# Recognition of a loop and strand surface on TrmO

A tyrosine, set beside a proline in a loop, marked one edge of the site on the target, the bacterial tRNA (N6-threonylcarbamoyladenosine(37)-N6)-methyltransferase TrmO. The site also took in an acidic loop and strands bearing both nonpolar and charged side chains.

Target sequence: MNATLTPIGSIETPYTTLEQCPRNTEPDGPLCKLQLHAELSEALLGLEAGRDILILYWFEHVDRTRRRQTSRKSGEYAGIFALRTPNRPNPIGAAVVRIEKIEGTTIYVRGLDCLSGTPLLDIKPARQGEDTAGENVRA

Starting minibinder, 65 residues: SSPFLPIEEAKKYLTPEEIKEAEKEADEIKKRYKKKGIKVSGSLYDAILASALHMIIDFYKSENQ

Modelled complex:
């Protein structure tokens, strides 16, 4: 079975270089935008400002052959599946963010850690304890 | 929807008072980052300021247009 990902849009952040990207997502951080493809507008039904969502996105500029890494947080040398590093076979970022505003197919959120233009893969309602902002080791 | 403009371009849409408000917001974000142990370089600060300028443009001025 082949798993194929089709981005649902892109993420706009104020970061145009990797140096500018923070190490972690931050709920009270700078404004960012989720720009969904216009044909997906009906899929936003039920979302509103103040809701927390889990977003999945693709880090395009990472080492996909990495299998082990020293954790920046703990200093422990571990396999990449025991870590949240974007340096992995499928560099899927995951963050829980709060919807600040929805305008058309644009969702305003805060404090993402990726380059502007990063592919957005999926949006799900957040559940308590399912994921947390600031656990992405790339920033 | 458009990408974030560079700081100097974004400032052209704002009054001096609105620019000062954006700088205040950027400084508050920097303070929160500092309390959490996050270092804010000059380039990161510029990105934070660009976001604060765009918050004013996108949230407040578009509603008056």
């Amino acid at each position: 079975m082949n798993a194929t990902l089709t981005p649902i849009g892109s993420i706009e952040t104020p970061y145009t270089t990797l140096e500018q990207c923070p190490r972690n997502t931050e709920p009270d951080g700078p404004l960012c935008k989720l720009q969904l493809h216009a044909e997906l507008s009906e899929a936003l039904l039920g979302l509103e400002a103040g809701r927390d969502i889990l977003i999945l996105y693709w880090f395009e500029h990472v080492d996909r052959t990495r299998r082990r890494q020293t954790s920046r947080k703990s200093g422990e040398y571990a396999g990449i599946f025991a870590l949240r590093t974007p340096n992995r076979p499928n560099p899927i970022g995951a963050a829980v963010v709060r919807i600040e505003k929805i305008e058309g197919t644009t969702i305003y959120v805060r404090g993402l850690d990726c380059l502007s233009g990063t592919p957005l893969l999926d949006i799900k309602p957040a559940r308590q304890g399912e994921d947390t902002a600031g656990e992405n080791v790339r920033a | 929807s458009s990408p974030f403009l560079p700081i100097e371009e974004a400032k052209k849409y704002l009054t001096p008072e609105e620019i000062k408000e954006a700088e205040k917001e950027a400084d508050e974000i920097k303070k929160r980052y500092k309390k959490k142990g996050i270092k804010v370089s000059g380039s990161l600060y510029d990105a934070i300021l660009a976001s604060a300028l765009h918050m004013i443009i996108d949230f407040y001025k578009s509603e008056n247009q």

All structures, and every verdict on binding, came from computation rather than measurement. Each mutant was made from, and compared with, the best design so far, called the incumbent.

## The helical face and the N-terminal loop

The complex bearing I to M at position 29 and F to Y at position 59 was predicted to be tighter than the starting one. In helix 2, methionine extended isoleucine's contact with target G29 to P30. In helix 3, tyrosine kept the ring against target L31, K101 and Y108 and added a hydrogen bond to E100. Either may have helped, and both were carried forward.

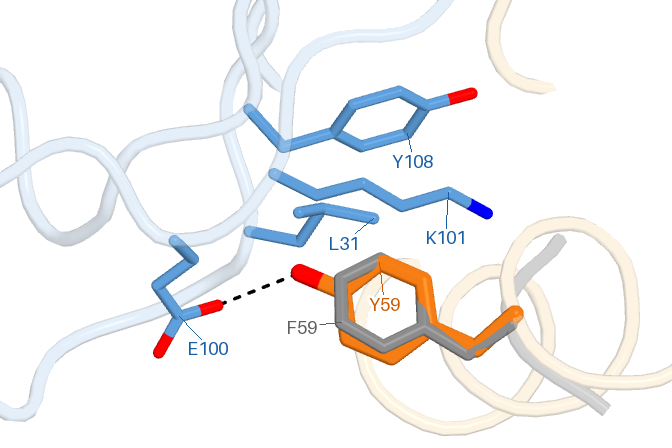
F (gray) to Y (orange) at position 59, with target L31, E100, K101 and Y108 in blue. Only one of the repeated predictions is pictured each time, with dashes for its possible hydrogen bonds; a bond that most other predictions lack is treated as absent in the text.

Under F to L at position 4 and L to V at position 44, the modelled interaction was strongly disfavoured. Binder F4, in the N-terminal loop, had lain against target E12, T13, P14, L31 and K33, whereas L44 in helix 3 only grazed target Y15 and Q20. The mutant could not be placed reliably; losing the broad aromatic contact seemed the likelier cause.

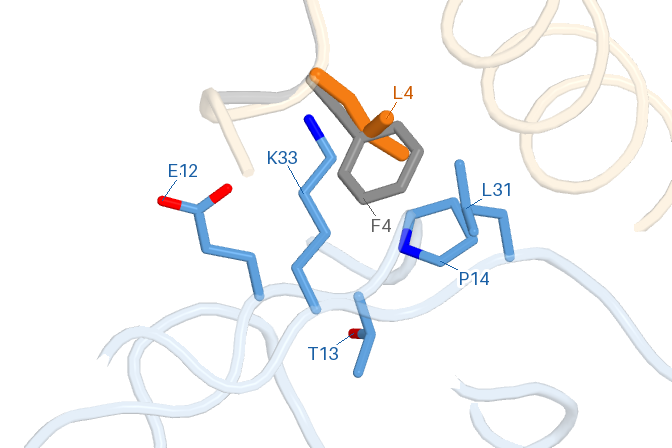
F to L at position 4, overlaid on the incumbent's pose near target E12, P14 and K33.

With M to R at position 29 and Y to K at position 59, the binder was predicted to hold the target far less firmly. No dependable arrangement emerged. Both substitutions put charge where the binder had met largely nonpolar surface, at target G29 and P30 and around L31 and Y108, probably a costly exchange.

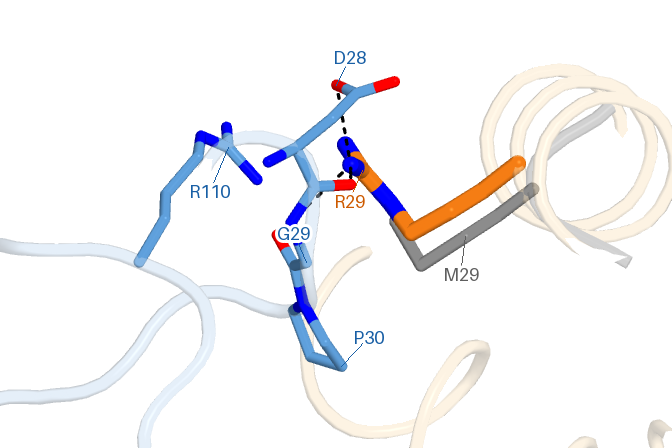
M to R at position 29, with target D28, G29, P30 and R110.

Carrying S to H at position 1 and Y to K at position 59, the binder was expected to attach less firmly. Its placement was uncertain. The terminal serine had hydrogen-bonded to target Q35, and lysine could hardly reproduce a ring's fit against target L31 and Y108, so either loss might have mattered.

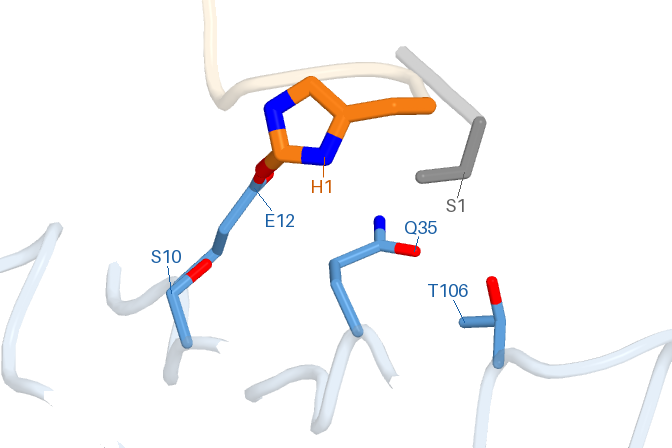
S to H at position 1, with target E12, Q35 and T106.

Modelling suggested that, upon Y to E at position 33 and A to G at position 47, the binder lost much affinity. Binder Y33 in helix 2 had skimmed target E26, G29 and P30, while A47 in helix 3 rested on target P14 and Y15. The complex was poorly defined, but glutamate may have repelled the acidic loop, and glycine both removes a methyl group and tends to loosen helices.

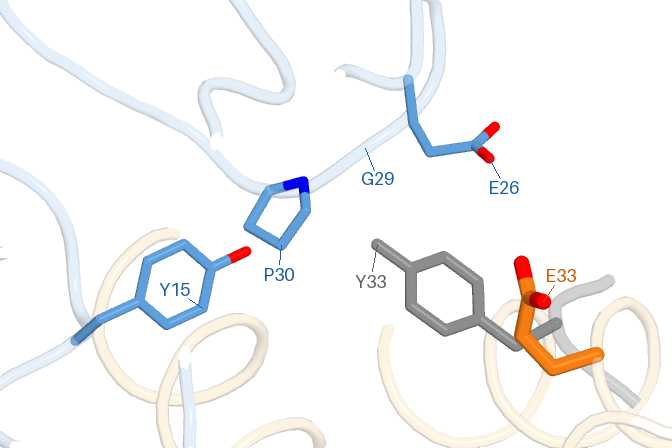
Y to E at position 33, overlaid on the incumbent's pose near target E26, G29 and P30.

## Helix 3 and the binder's terminal loops

The complex bearing H to N at position 54 was computed to be looser than the incumbent's. This helix 3 histidine had only brushed target L31, and the mutant's position was unresolved, so contacts did not explain the loss.

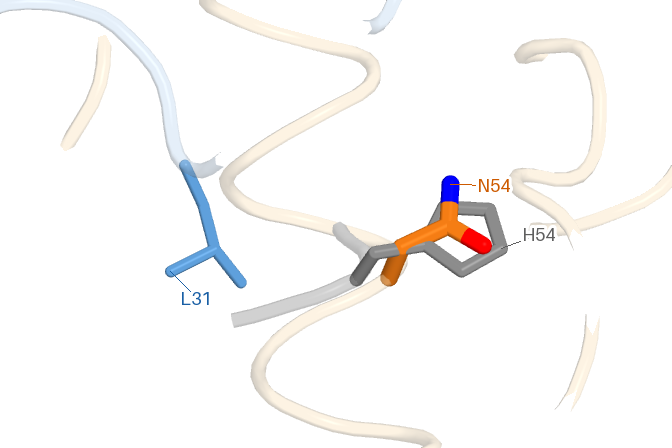
H to N at position 54, beside target L31.

Under L to F at position 44, the predicted interaction was favoured. Where leucine had scarcely reached target Y15 and Q20, phenylalanine settled against Y15 and P22. Aromatic rings pair well with tyrosine and proline, which probably explained the gain. This mutant became the incumbent.

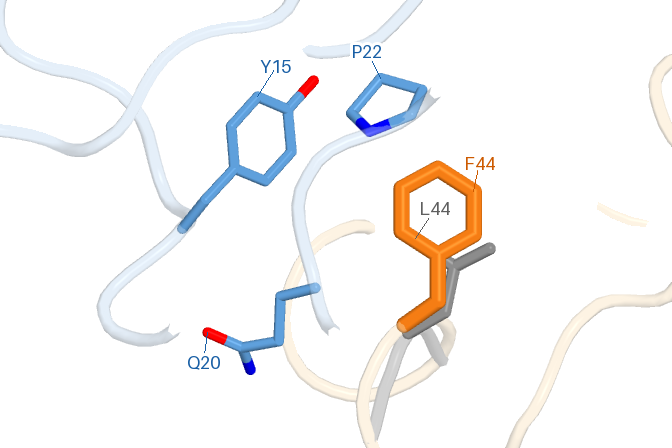
L to F at position 44, with target Y15, Q20 and P22.

With S to T at position 51 and D to N at position 58, the modelled binder held the target far less firmly. In helix 3, S51 had fitted against target P30 and hydrogen-bonded to the L31 backbone; binder D58 had formed a salt bridge with target K33. No trustworthy structure resulted, but an extra methyl may have crowded the former contact, and a neutral amide could not sustain the latter.

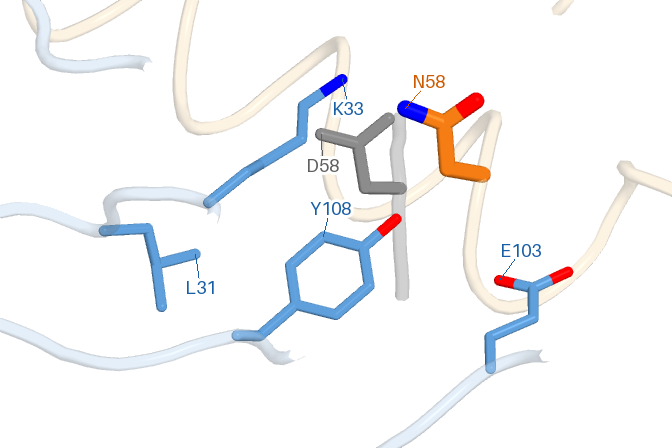
D to N at position 58, with target L31, K33, E103 and Y108.

Carrying A to D at position 47, the binder was expected to attach much less firmly. Alanine's methyl had nestled against target P14 and Y15. Although the mutant could not be positioned with confidence, a larger, charged group presumably lacked both room and water there.

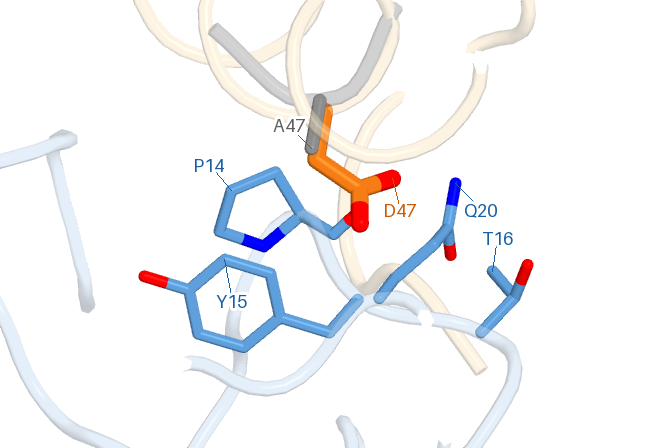
A to D at position 47, overlaid on the incumbent's pose near target P14 and Y15.

Modelling suggested that, upon F to K at position 44 and S to L at position 62, the binder lost affinity. Lysine lay against target Q20, abandoning Y15 and P22, while position 62, in the binder's C-terminal loop, stayed marginal near target E103. The missing ring was the likelier cause, uncompensated by a new hydrogen bond from binder Y33 to target E26.

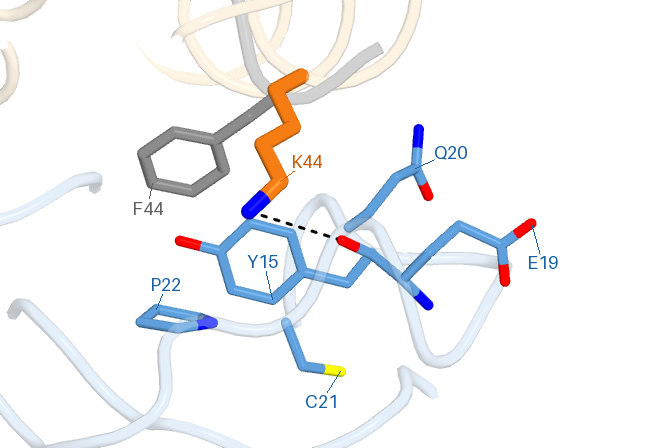
F to K at position 44, with target Y15, Q20 and P22.

The complex bearing S to A at position 2 and A to L at position 50 was predicted to be tighter. Position 2 exchanged a glancing contact with target E12 for a backbone hydrogen bond to K33. In helix 3, leucine leaned on target P14, which alanine had hardly reached, and binder F4 gained contact with target C32. Fuller packing plausibly contributed, and both substitutions were kept.

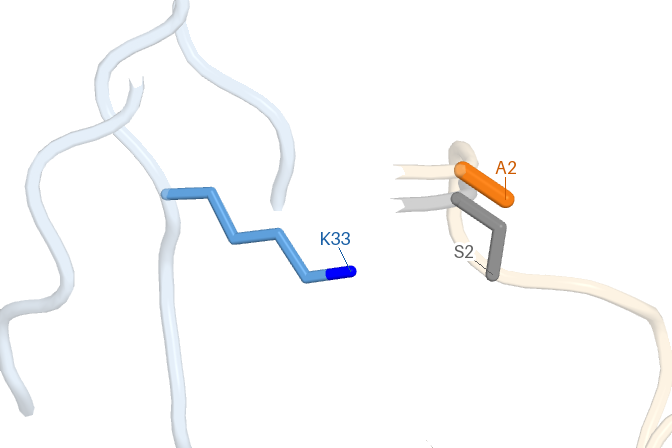
S to A at position 2, beside target K33.

## The acidic loop and neighbouring strands

Under S to G at position 1 and M to R at position 29, the computed interaction was strongly disfavoured. Glycine replaced serine's bond to target Q35 with backbone bonds to Q35 and T106. Arginine formed a salt bridge with target D28, but gave up methionine's contact with P30 and approached target R110. Lost packing and repulsion may have outweighed the new bonds.

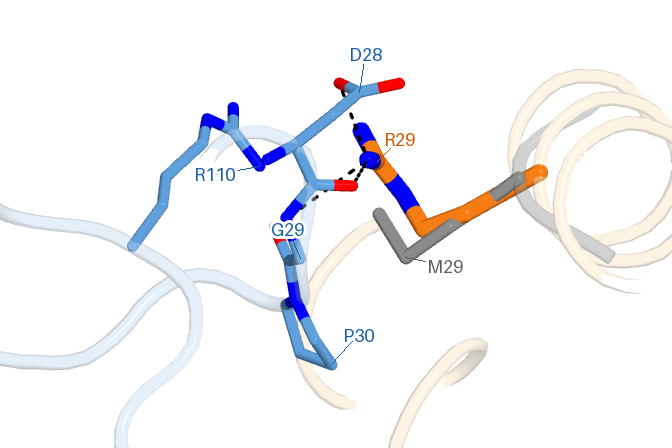
M to R at position 29, among target D28, G29, P30 and R110.

With R to Y at position 32 and K to H at position 36, the binder was predicted to hold the target much less firmly. In helix 2, arginine had paired with target D28, and lysine with E26 and D28. Tyrosine hydrogen-bonded to target E26, but histidine found no lasting partner. The acidic loop apparently preferred positive charge opposite it.

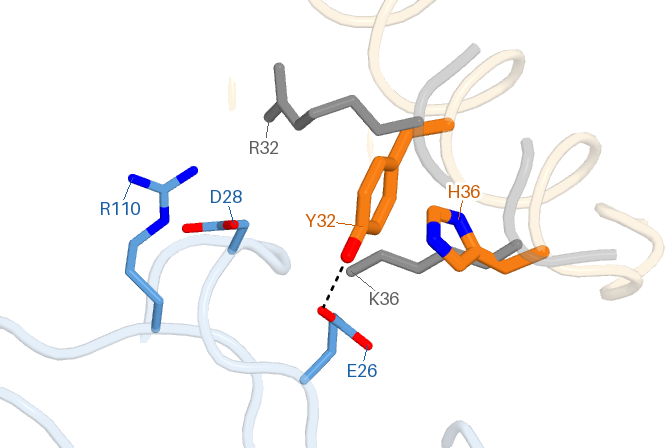
R to Y at position 32 and K to H at position 36, with target E26, D28 and R110.

Carrying H to N at position 54 and M to E at position 55, the binder was expected to attach more firmly. Asparagine made no persistent contact. Glutamate, in helix 3, kept methionine's contact with target L31 and formed a salt bridge with R110, despite nearby E100; binder S1 also rearranged its hydrogen bonds. Since asparagine alone had fared worse earlier, position 55 seemed the likelier contributor, though not necessarily through its charge. Both substitutions entered the incumbent.

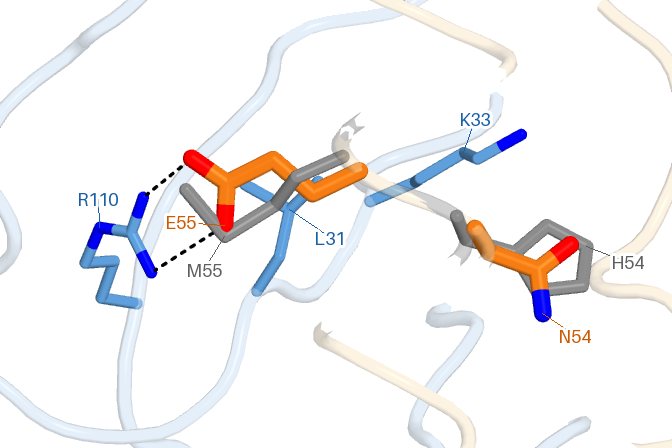
H to N at position 54 and M to E at position 55, with target L31, K33 and R110.

Modelling suggested that, upon R to Q at position 32 and N to F at position 64, the binder roughly retained its affinity. Glutamine relinquished arginine's bonds to target D28, and binder K36 lost its bridge there too, implying that pairing with D28 was dispensable. Position 64, in the C-terminal loop, engaged nothing steadily in either form. The incumbent stood.

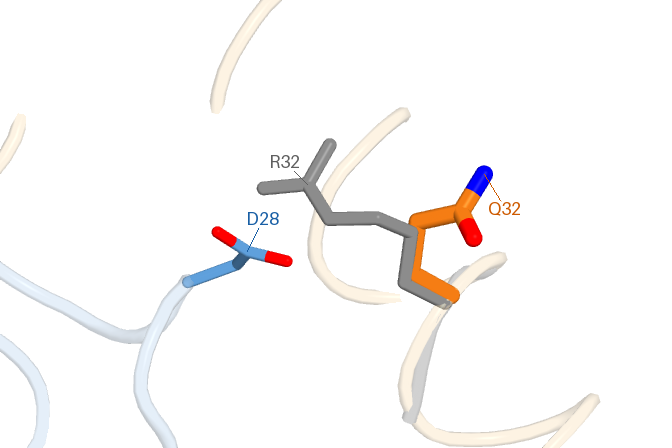
R to Q at position 32, beside target D28.

The complex bearing E to A at position 55 was predicted to be about as tight as the incumbent's. Alanine lost the salt bridge to target R110 and merely grazed L31. That bridge therefore seemed to add little overall, perhaps being offset by repulsion from target E100. Glutamate was retained.

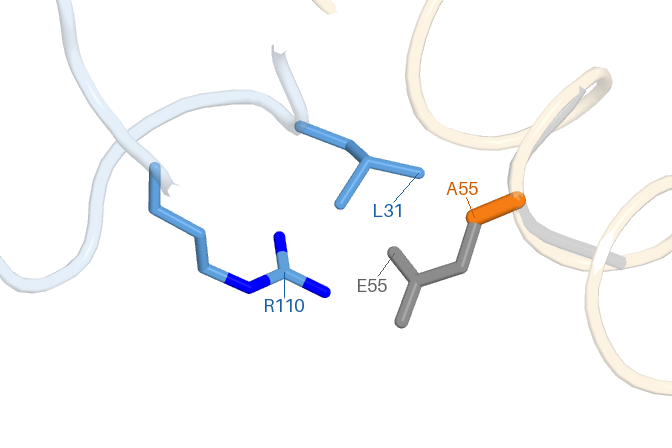
E to A at position 55, with target L31 and R110.

## The proline surfaces

Under F to W at position 44 and A to Y at position 47, the modelled interaction was heavily disfavoured. Phenylalanine and alanine had together covered target P14, Y15 and P22. No reliable binding geometry was found, and the larger rings probably overfilled this space.

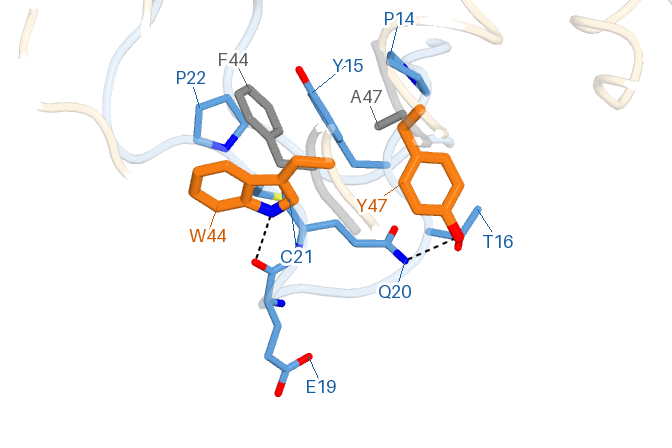
F to W at position 44 and A to Y at position 47, with target P14, Y15 and P22.

With P to E at position 3 and M to K at position 29, the binder was predicted to hold the target far less firmly. The N-terminal loop proline had only skirted target E12, though it may have stiffened the chain. The mutant's placement was doubtful, but lysine, like arginine, plausibly suited target G29 and P30 less well than methionine.

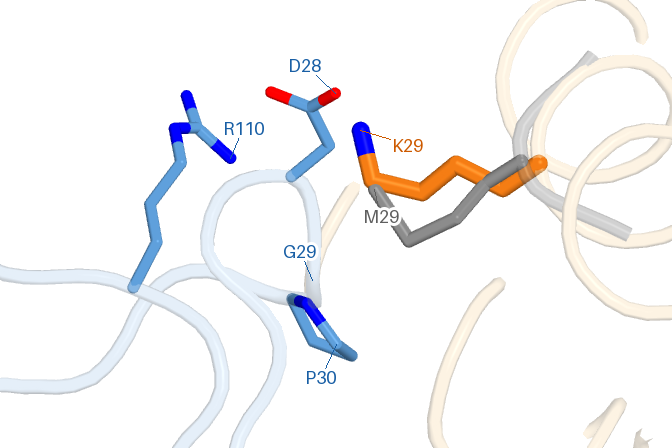
M to K at position 29, with target D28, G29, P30 and R110.

## The whole interface

The best design, predicted to bind far better than the start, combined the new binder residues A2, M29, F44, L50, N54, E55 and Y59.

Final sequence: SAPFLPIEEAKKYLTPEEIKEAEKEADEMKKRYKKKGIKVSGSFYDAILLSALNEIIDYYKSENQ

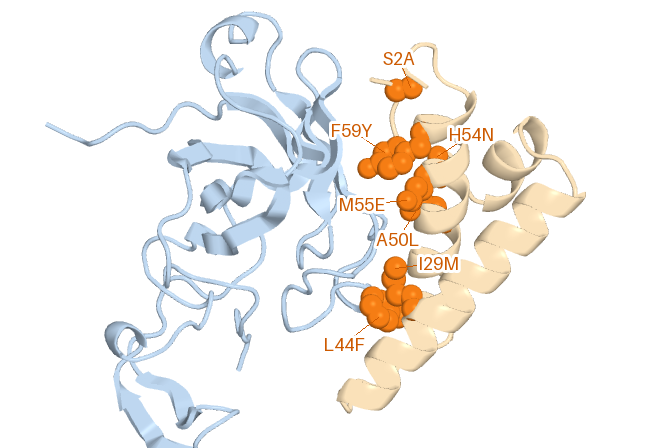
The final complex, with the target pale blue, the binder pale orange and side chains differing from the start as orange spheres.

The predictions favoured a binder that covered the target's nonpolar patches closely: phenylalanine at position 44 against target Y15 and P22, a small alanine at 47 against P14 and Y15, and, on the evidence of paired substitutions, aromatic rings at 4 and 59, methionine at 29 and leucine at 50. Around these, they favoured keeping serine at 51 by the target L31 backbone, aspartate at 58 opposite target K33, and positive charge facing the acidic loop, probably chiefly at 36. Binder positions 32, 55 and 64 tolerated some change.

They disfavoured charge at 47 and mutants carrying bulk or glycine there, a smaller side chain at 4, an acid at 33, or positive charge at 29, 44 or 59. On this surface, a new salt bridge appeared to be a poor trade for well-fitted nonpolar contact.